Nanobody variants against a TusA-related sulfurtransferase

The nanobody covers a surface of the Aquificales TusA-related sulfurtransferase where helix, strand and loop residues meet, mixing hydrophobic and charged side chains. Every structure and binding outcome described here is computed rather than measured.

Target sequence: MSKKEEIKVEGATVPVYRFVEDGITYFEFDTSMLGPPEPMINALAVLKLLDSSDKRVIMINHKKPMGLFDKISDKYDYEIEEIDGKYKIIFKLKE

Starting nanobody sequence: EVQLVESGGRLVRTGGSLRLSCAASGFTFSTADMGWFRQAPGKEREVVAAIDTGSGSTWHADFVKGRFTISRDNAKNTVYLQMNSLKPEDTAVYYCAALLSIGPGTGRYYFYWGQGTQVTVSS

Predicted starting complex, target first:
């Protein structure tokens, strides 16, 4: 795993970190301390970076954002892991 | 087979109240997040309210806050939407949705949708 590097993402209001693990580039951000509309705004901004199958977005959030999932499910797949009372959501492009 | 069946949608006057119900079957109800969405003609579907598994933490969209309340009864496998102070702009088809994992520890979640129930709010 490469070291996490903060990157600038147009439209994001929280820090976004980039790292590489096993040939996959990850973009990670945390909205778990924020209320609507911040989780949606940040997720939509960072998801624009998913332009290939070797990229993933990691969102840390305090709940499972059903509105977001409905809005983006035609373009992206996602998996959810519950960790320490928060949710780690990993997005990838649909094949 | 996952099934979600909404009921209770009808014509009501501005300022009126209505309670929607969604009967769920084919999955372990207590493990699913439940939500209500709506779609008015010519508009995108939008989330109205959601309720988490277990203790039932709730979230409501700003445009219905103070007027609509989501709740669930795990013993009856039913989720509800209490709609008060209805306005003409609340006119829409209301959909019950479930977000659930296909198996313990898989990490993958899928939406399942009901067929919808029409709510019409007249002046």
């Amino acid at each position: 795993m490469s070291k996490k590097e903060e990157i600038k993402v147009e439209g994001a209001t929280v820090p976004v970190y980039r790292f590489v693990e096993d040939g996959i580039t990850y973009f990670e951000f945390d909205t778990s301390m924020l209320g609507p509309p911040e989780p949606m705004i940040n997720a939509l901004a960072v998801l624009k970076l998913l332009d290939s199958s070797d990229k993933r977005v990691i969102m840390i959030n305090h709940k499972k954002p059903m509105g977001l999932f409905d809005k983006i499910s035609d373009k992206y797949d996602y998996e959810i892991e519950e960790i320490d009372g928060k949710y780690k959501i990993i997005f990838k492009l649909k094949e | 087979e996952v099934q979600l069946v909404e009921s209770g949608g009808r014509l009501v006057r501005t300022g009126g109240s209505l309670r929607l119900s969604c009967a769920a079957s084919g999955f372990t109800f207590s493990t699913a997040d439940m939500g209500w969405f709506r779609q008015a003609p010519g508009k995108e579907r939008e989330v109205v309210a959601a309720i988490d598994t277990g203790s039932g933490s709730t979230w409501h969209a700003d445009f219905v806050k103070g007027r609509f309340t989501i709740s669930r009864d795990n013993a009856k496998n039913t989720v509800y939407l209490q709609m008060n102070s209805l306005k003409p702009e609340d006119t829409a088809v209301y959909y019950c949705a479930a977000l659930l994992s296909i198996g313990p520890g898989t990490g993958r979640y899928y939406f399942y949708w009901g067929q919808g129930t029409q709510v019409t709010v007249s002046s």

Numbering runs sequentially along each chain and follows no antibody scheme. In the starting model, the nanobody's CDR3 loop spans the target's helical M66, F69 and D70 and its strand residues E79 and I80. CDR1 meets target K64, CDR2 meets target P36, and the framework rests on the helix. Each mutant is built on and compared with the baseline, the best design up to that point.

Y109V sharply lowers predicted affinity. This CDR3 tyrosine lies against target I80, and with valine the nanobody has no reliably modelled placement. The short, branched side chain probably cannot cover the same surface.

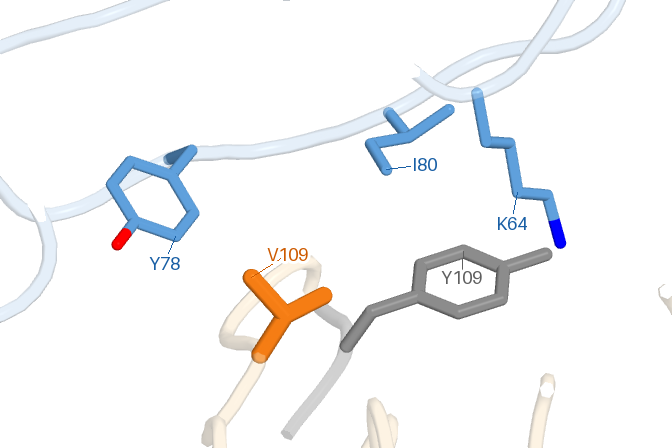
Close-up of Y109V, with the old side chain in gray, the new one in orange, and target K64, Y78 and I80 in blue. Dashes in these pictures mark polar contacts in a single prediction; the description keeps to bonds found in a majority of the models.

With L99Q, also in CDR3, predicted binding is greatly reduced. Leucine nestles against target K64, M66 and F69, whereas the mutant yields no trustworthy complex. A polar amide is likely costly to bury beside methionine and phenylalanine.

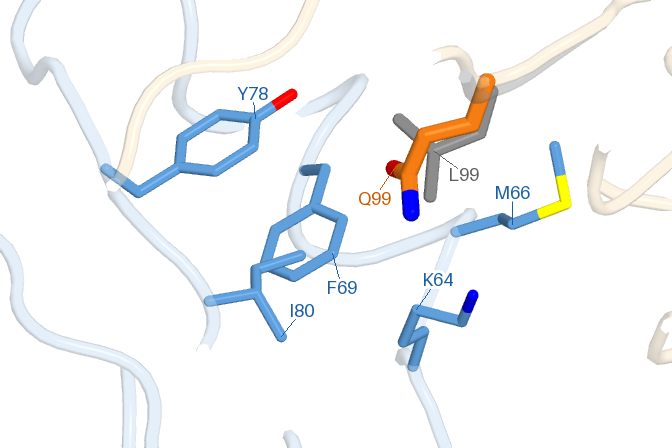
L99Q laid onto the baseline pose, near target K64, M66 and F69.

The CDR1 mutation G35M gives far lower predicted affinity. Glycine only grazes target M66, and the mutant cannot be placed with confidence. Such light contact need not mean there is room for a side chain, and methionine may crowd the interface.

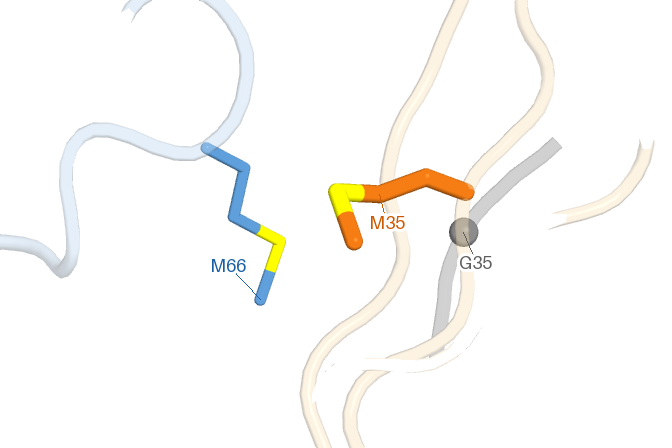
G35M beside target M66.

D33Y, also in CDR1, strongly reduces predicted binding. Aspartate lies against target K64 and forms a salt bridge with it. Tyrosine removes the charge and adds bulk, either of which could explain why no dependable binding mode emerges.

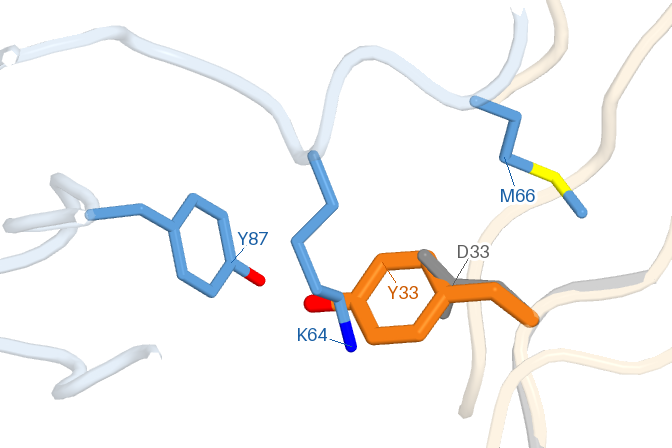
D33Y laid onto the baseline pose, near target K64, M66 and Y87.

For W59V+L99E, predicted affinity is much lower. The mutations shrink the CDR2 tryptophan that covers target P36 and put a charge where leucine meets target M66 and F69, leaving the pose uncertain. Both are plausibly harmful, but their effects cannot be separated.

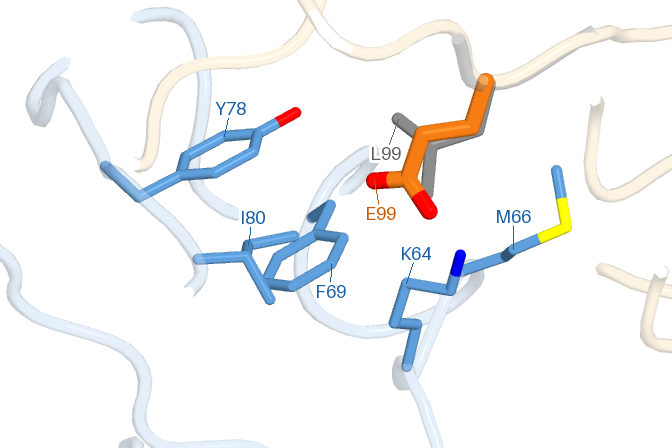
L99E laid onto the baseline pose, near target K64, M66 and F69.

F111L greatly improves predicted binding and becomes the baseline. This CDR3 leucine touches target M66, F69 and D70, just as phenylalanine does. Nearby, nanobody Y109 gains packing and a backbone hydrogen bond with target Y78, while nanobody L99 loses contact with target M66. The smaller side chain may let the loop settle against the strand.

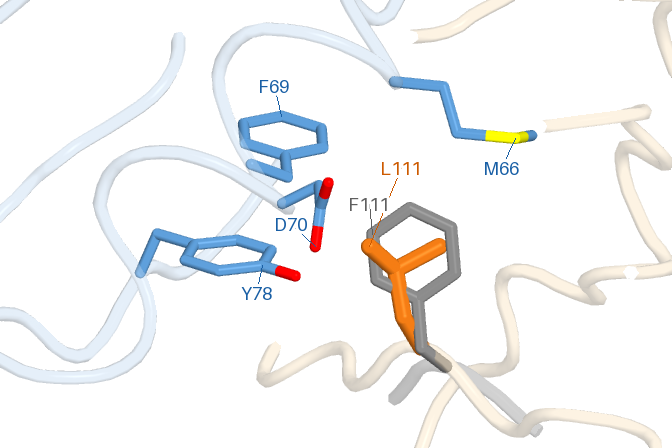
F111L with target M66, F69, D70 and Y78.

Adding W59F+R108D makes predicted affinity far lower. In the baseline, nanobody W59 touches target P36 and K63, and CDR3 R108 forms a salt bridge with target D77 despite lying near the positive target K92. The mutant has no convincing pose. Aspartate might suit K92 but would repel D77, and the smaller ring at position 59 may also contribute.

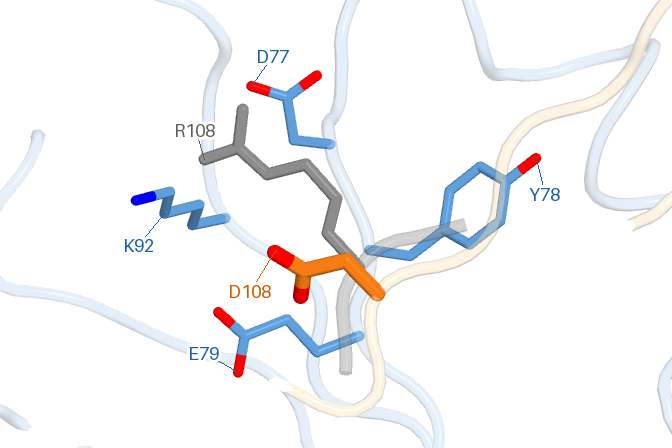
R108D laid onto the baseline pose, near target D77, E79 and K92.

With D52Y+G107R, predicted affinity is higher, and both mutations are carried forward. In CDR2, Y52 rests against target K63, where aspartate has no steady contact. In CDR3, R107 keeps glycine's backbone hydrogen bond to target I80 and adds salt bridges to target E79 and E81, complementing this acidic strand. Nanobody D33 loses its packing against target K64. Either mutation or both could account for the gain.

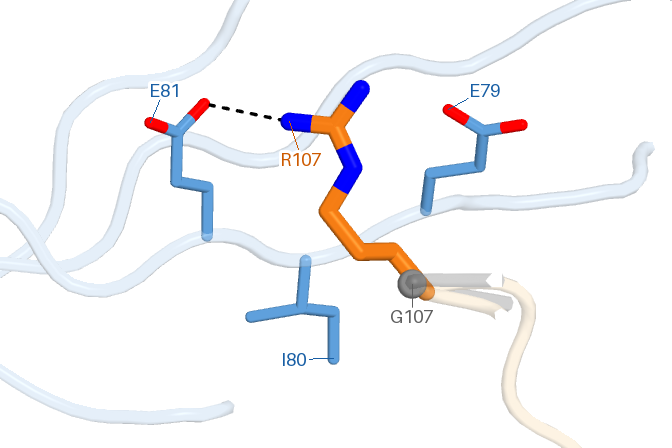
G107R with target E79, I80 and E81.

Y109P reduces predicted binding by a wide margin. Proline still touches target Y78 and I80, but it has no amide hydrogen, and the backbone hydrogen bond to Y78 disappears. Nanobody R107 also loses its backbone bond to I80 and its salt bridge to target E81, suggesting that the disturbance spreads along the loop.

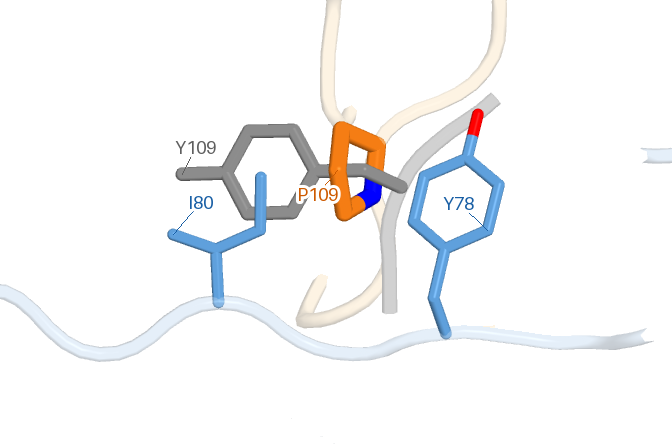
Y109P with target Y78 and I80.

Y110R improves predicted binding and joins the baseline. Both side chains at this CDR3 position merely brush target Y78, and the only other change is that nanobody R108 stops packing against target D77. The contacts do not explain the gain.

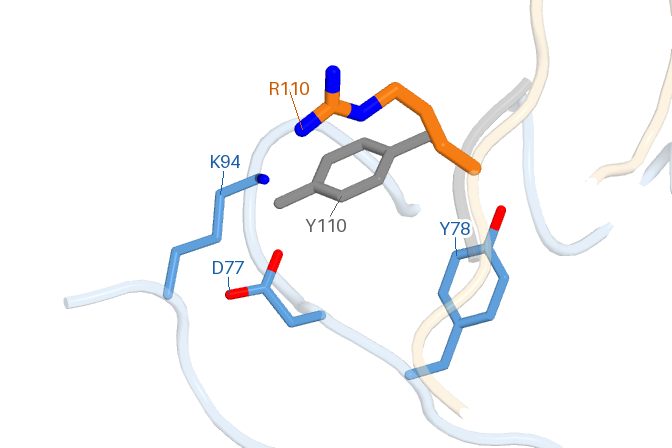
Y110R with target D77, Y78 and K94.

With R110F, predicted affinity is lower. Contact with target Y78 stays marginal, but neighboring nanobody Y109 loses its backbone hydrogen bond to that residue. Arginine thus outperforms two aromatic residues here, perhaps through its charge or an effect on loop shape.

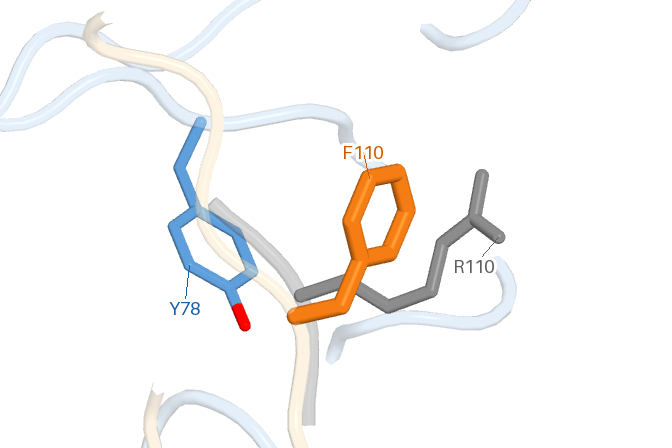
R110F beside target Y78.

R107W+Y109I leaves predicted binding much reduced. Tryptophan spreads over target residues 77–79 and 90–92 but gives up arginine's salt bridges, while isoleucine touches target residues 78–80. Both positions lose their backbone hydrogen bonds. Nanobody D33 and Y52 gain contacts with target K64, whereas nanobody F37 loses target G67, and nanobody L99 and L111 lose target M66. The new packing apparently cannot make up for these losses.

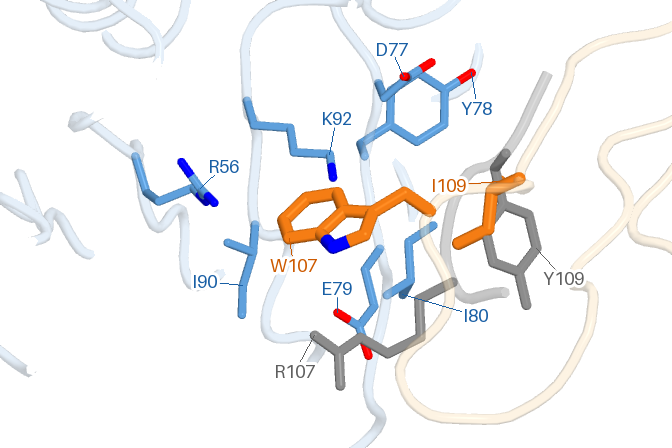
R107W+Y109I near target D77, Y78, E79, I80 and K92, with the baseline nanobody laid onto the new pose.

Y109P, now made on the baseline carrying R110, lowers predicted affinity. Proline keeps contact with target I80 but loses both the packing and the backbone bond with target Y78, and nanobody R107 no longer lies against target E81. The penalty is smaller than before, but proline appears to interrupt backbone pairing in both backgrounds.

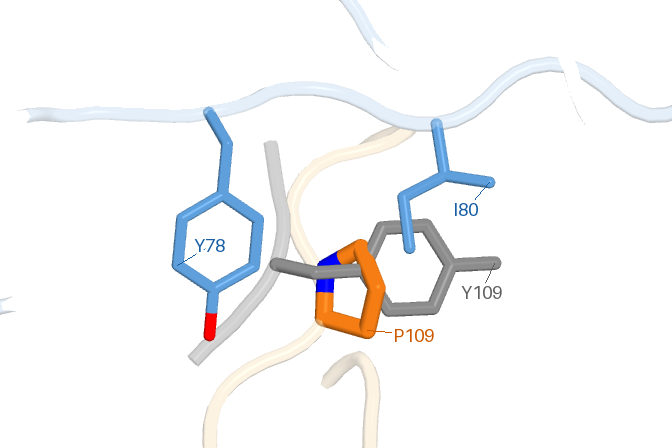
Y109P beside target Y78 and I80.

S57E leaves predicted binding essentially unchanged, and serine is retained. At this CDR2 position, a hydrogen bond to target K63 becomes a salt bridge. The added attraction may be offset by the cost of drawing charged groups away from water.

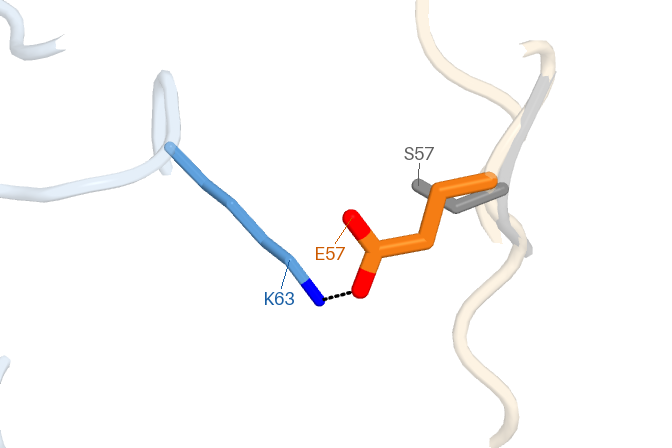
S57E beside target K63.

For Y109L, predicted affinity is far lower. Leucine preserves the backbone hydrogen bond to target Y78 and the packing against target Y78 and I80, so the contacts offer no clear cause. Taken with the valine and proline mutants, the result suggests that tyrosine's broad aromatic side chain itself matters.

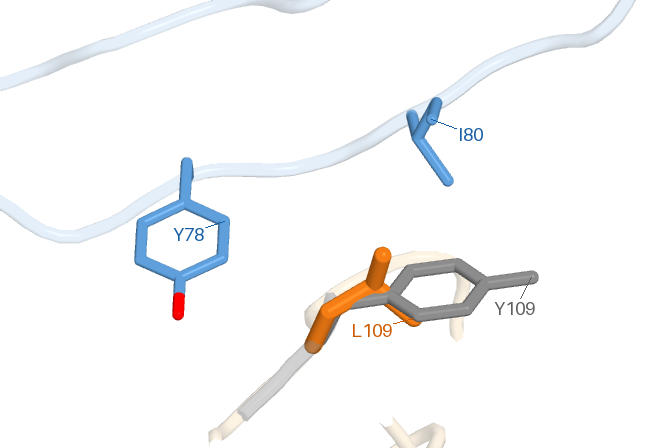
Y109L with target Y78 and I80.

L99K+Y109S severely reduces predicted binding. The nanobody adopts a different pose, in which lysine pairs with target D30 and touches target M33, while serine hydrogen-bonds to target K86. Both positions abandon their former partners on the helix and strand. The new polar contacts probably reflect displacement after two packing residues are lost.

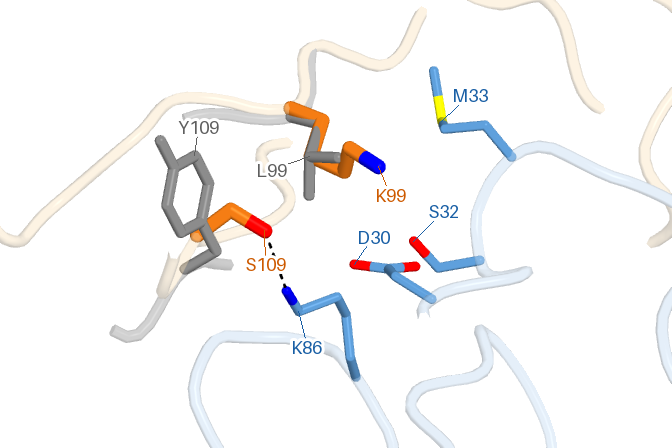
L99K+Y109S near target D30, S32, M33 and K86, with the baseline nanobody laid onto the new pose.

The best design overall is D52Y+G107R+Y110R+F111L. Its predicted affinity is far higher than that of the starting nanobody, and its interface is modelled with confidence.

Final sequence: EVQLVESGGRLVRTGGSLRLSCAASGFTFSTADMGWFRQAPGKEREVVAAIYTGSGSTWHADFVKGRFTISRDNAKNTVYLQMNSLKPEDTAVYYCAALLSIGPGTRRYRLYWGQGTQVTVSS

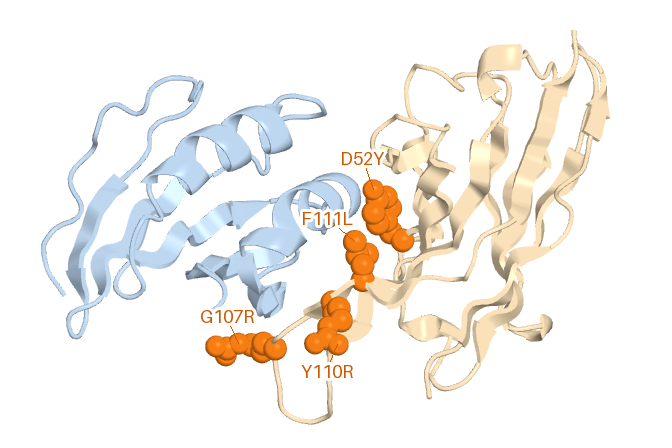
The whole final complex, with the target in pale blue, the nanobody in pale orange, and side chains that differ from the start as orange spheres.

The predictions favor a binder that combines hydrophobic packing on the target helix with backbone pairing along the strand. Leucines at nanobody positions 99 and 111 cover target M66 and F69, with leucine much preferred to phenylalanine at 111. Nanobody R107 and Y109 form backbone hydrogen bonds to target I80 and Y78, respectively, and tyrosine surpasses every replacement tried at 109. Positive side chains suit the strand's acidic residues: nanobody R107 pairs with target E79 and E81, and nanobody R108 with target D77. Arginine is also favored at nanobody position 110, although it makes little contact.

Around this core, nanobody D33 pairs with target K64, nanobody Y52 and S57 meet target K63, and nanobody W59 covers target P36. Glutamate serves about as well as serine at 57. In the framework, F37, V47 and W113 lie against the helix, while E44 and R45 form salt bridges with target K71 and D70, though these five positions are untested. The predictions argue against polar or charged residues at nanobody position 99, added bulk at 35, exchanging the acid at 33 for a large neutral ring, and proline or smaller aliphatic side chains at 109.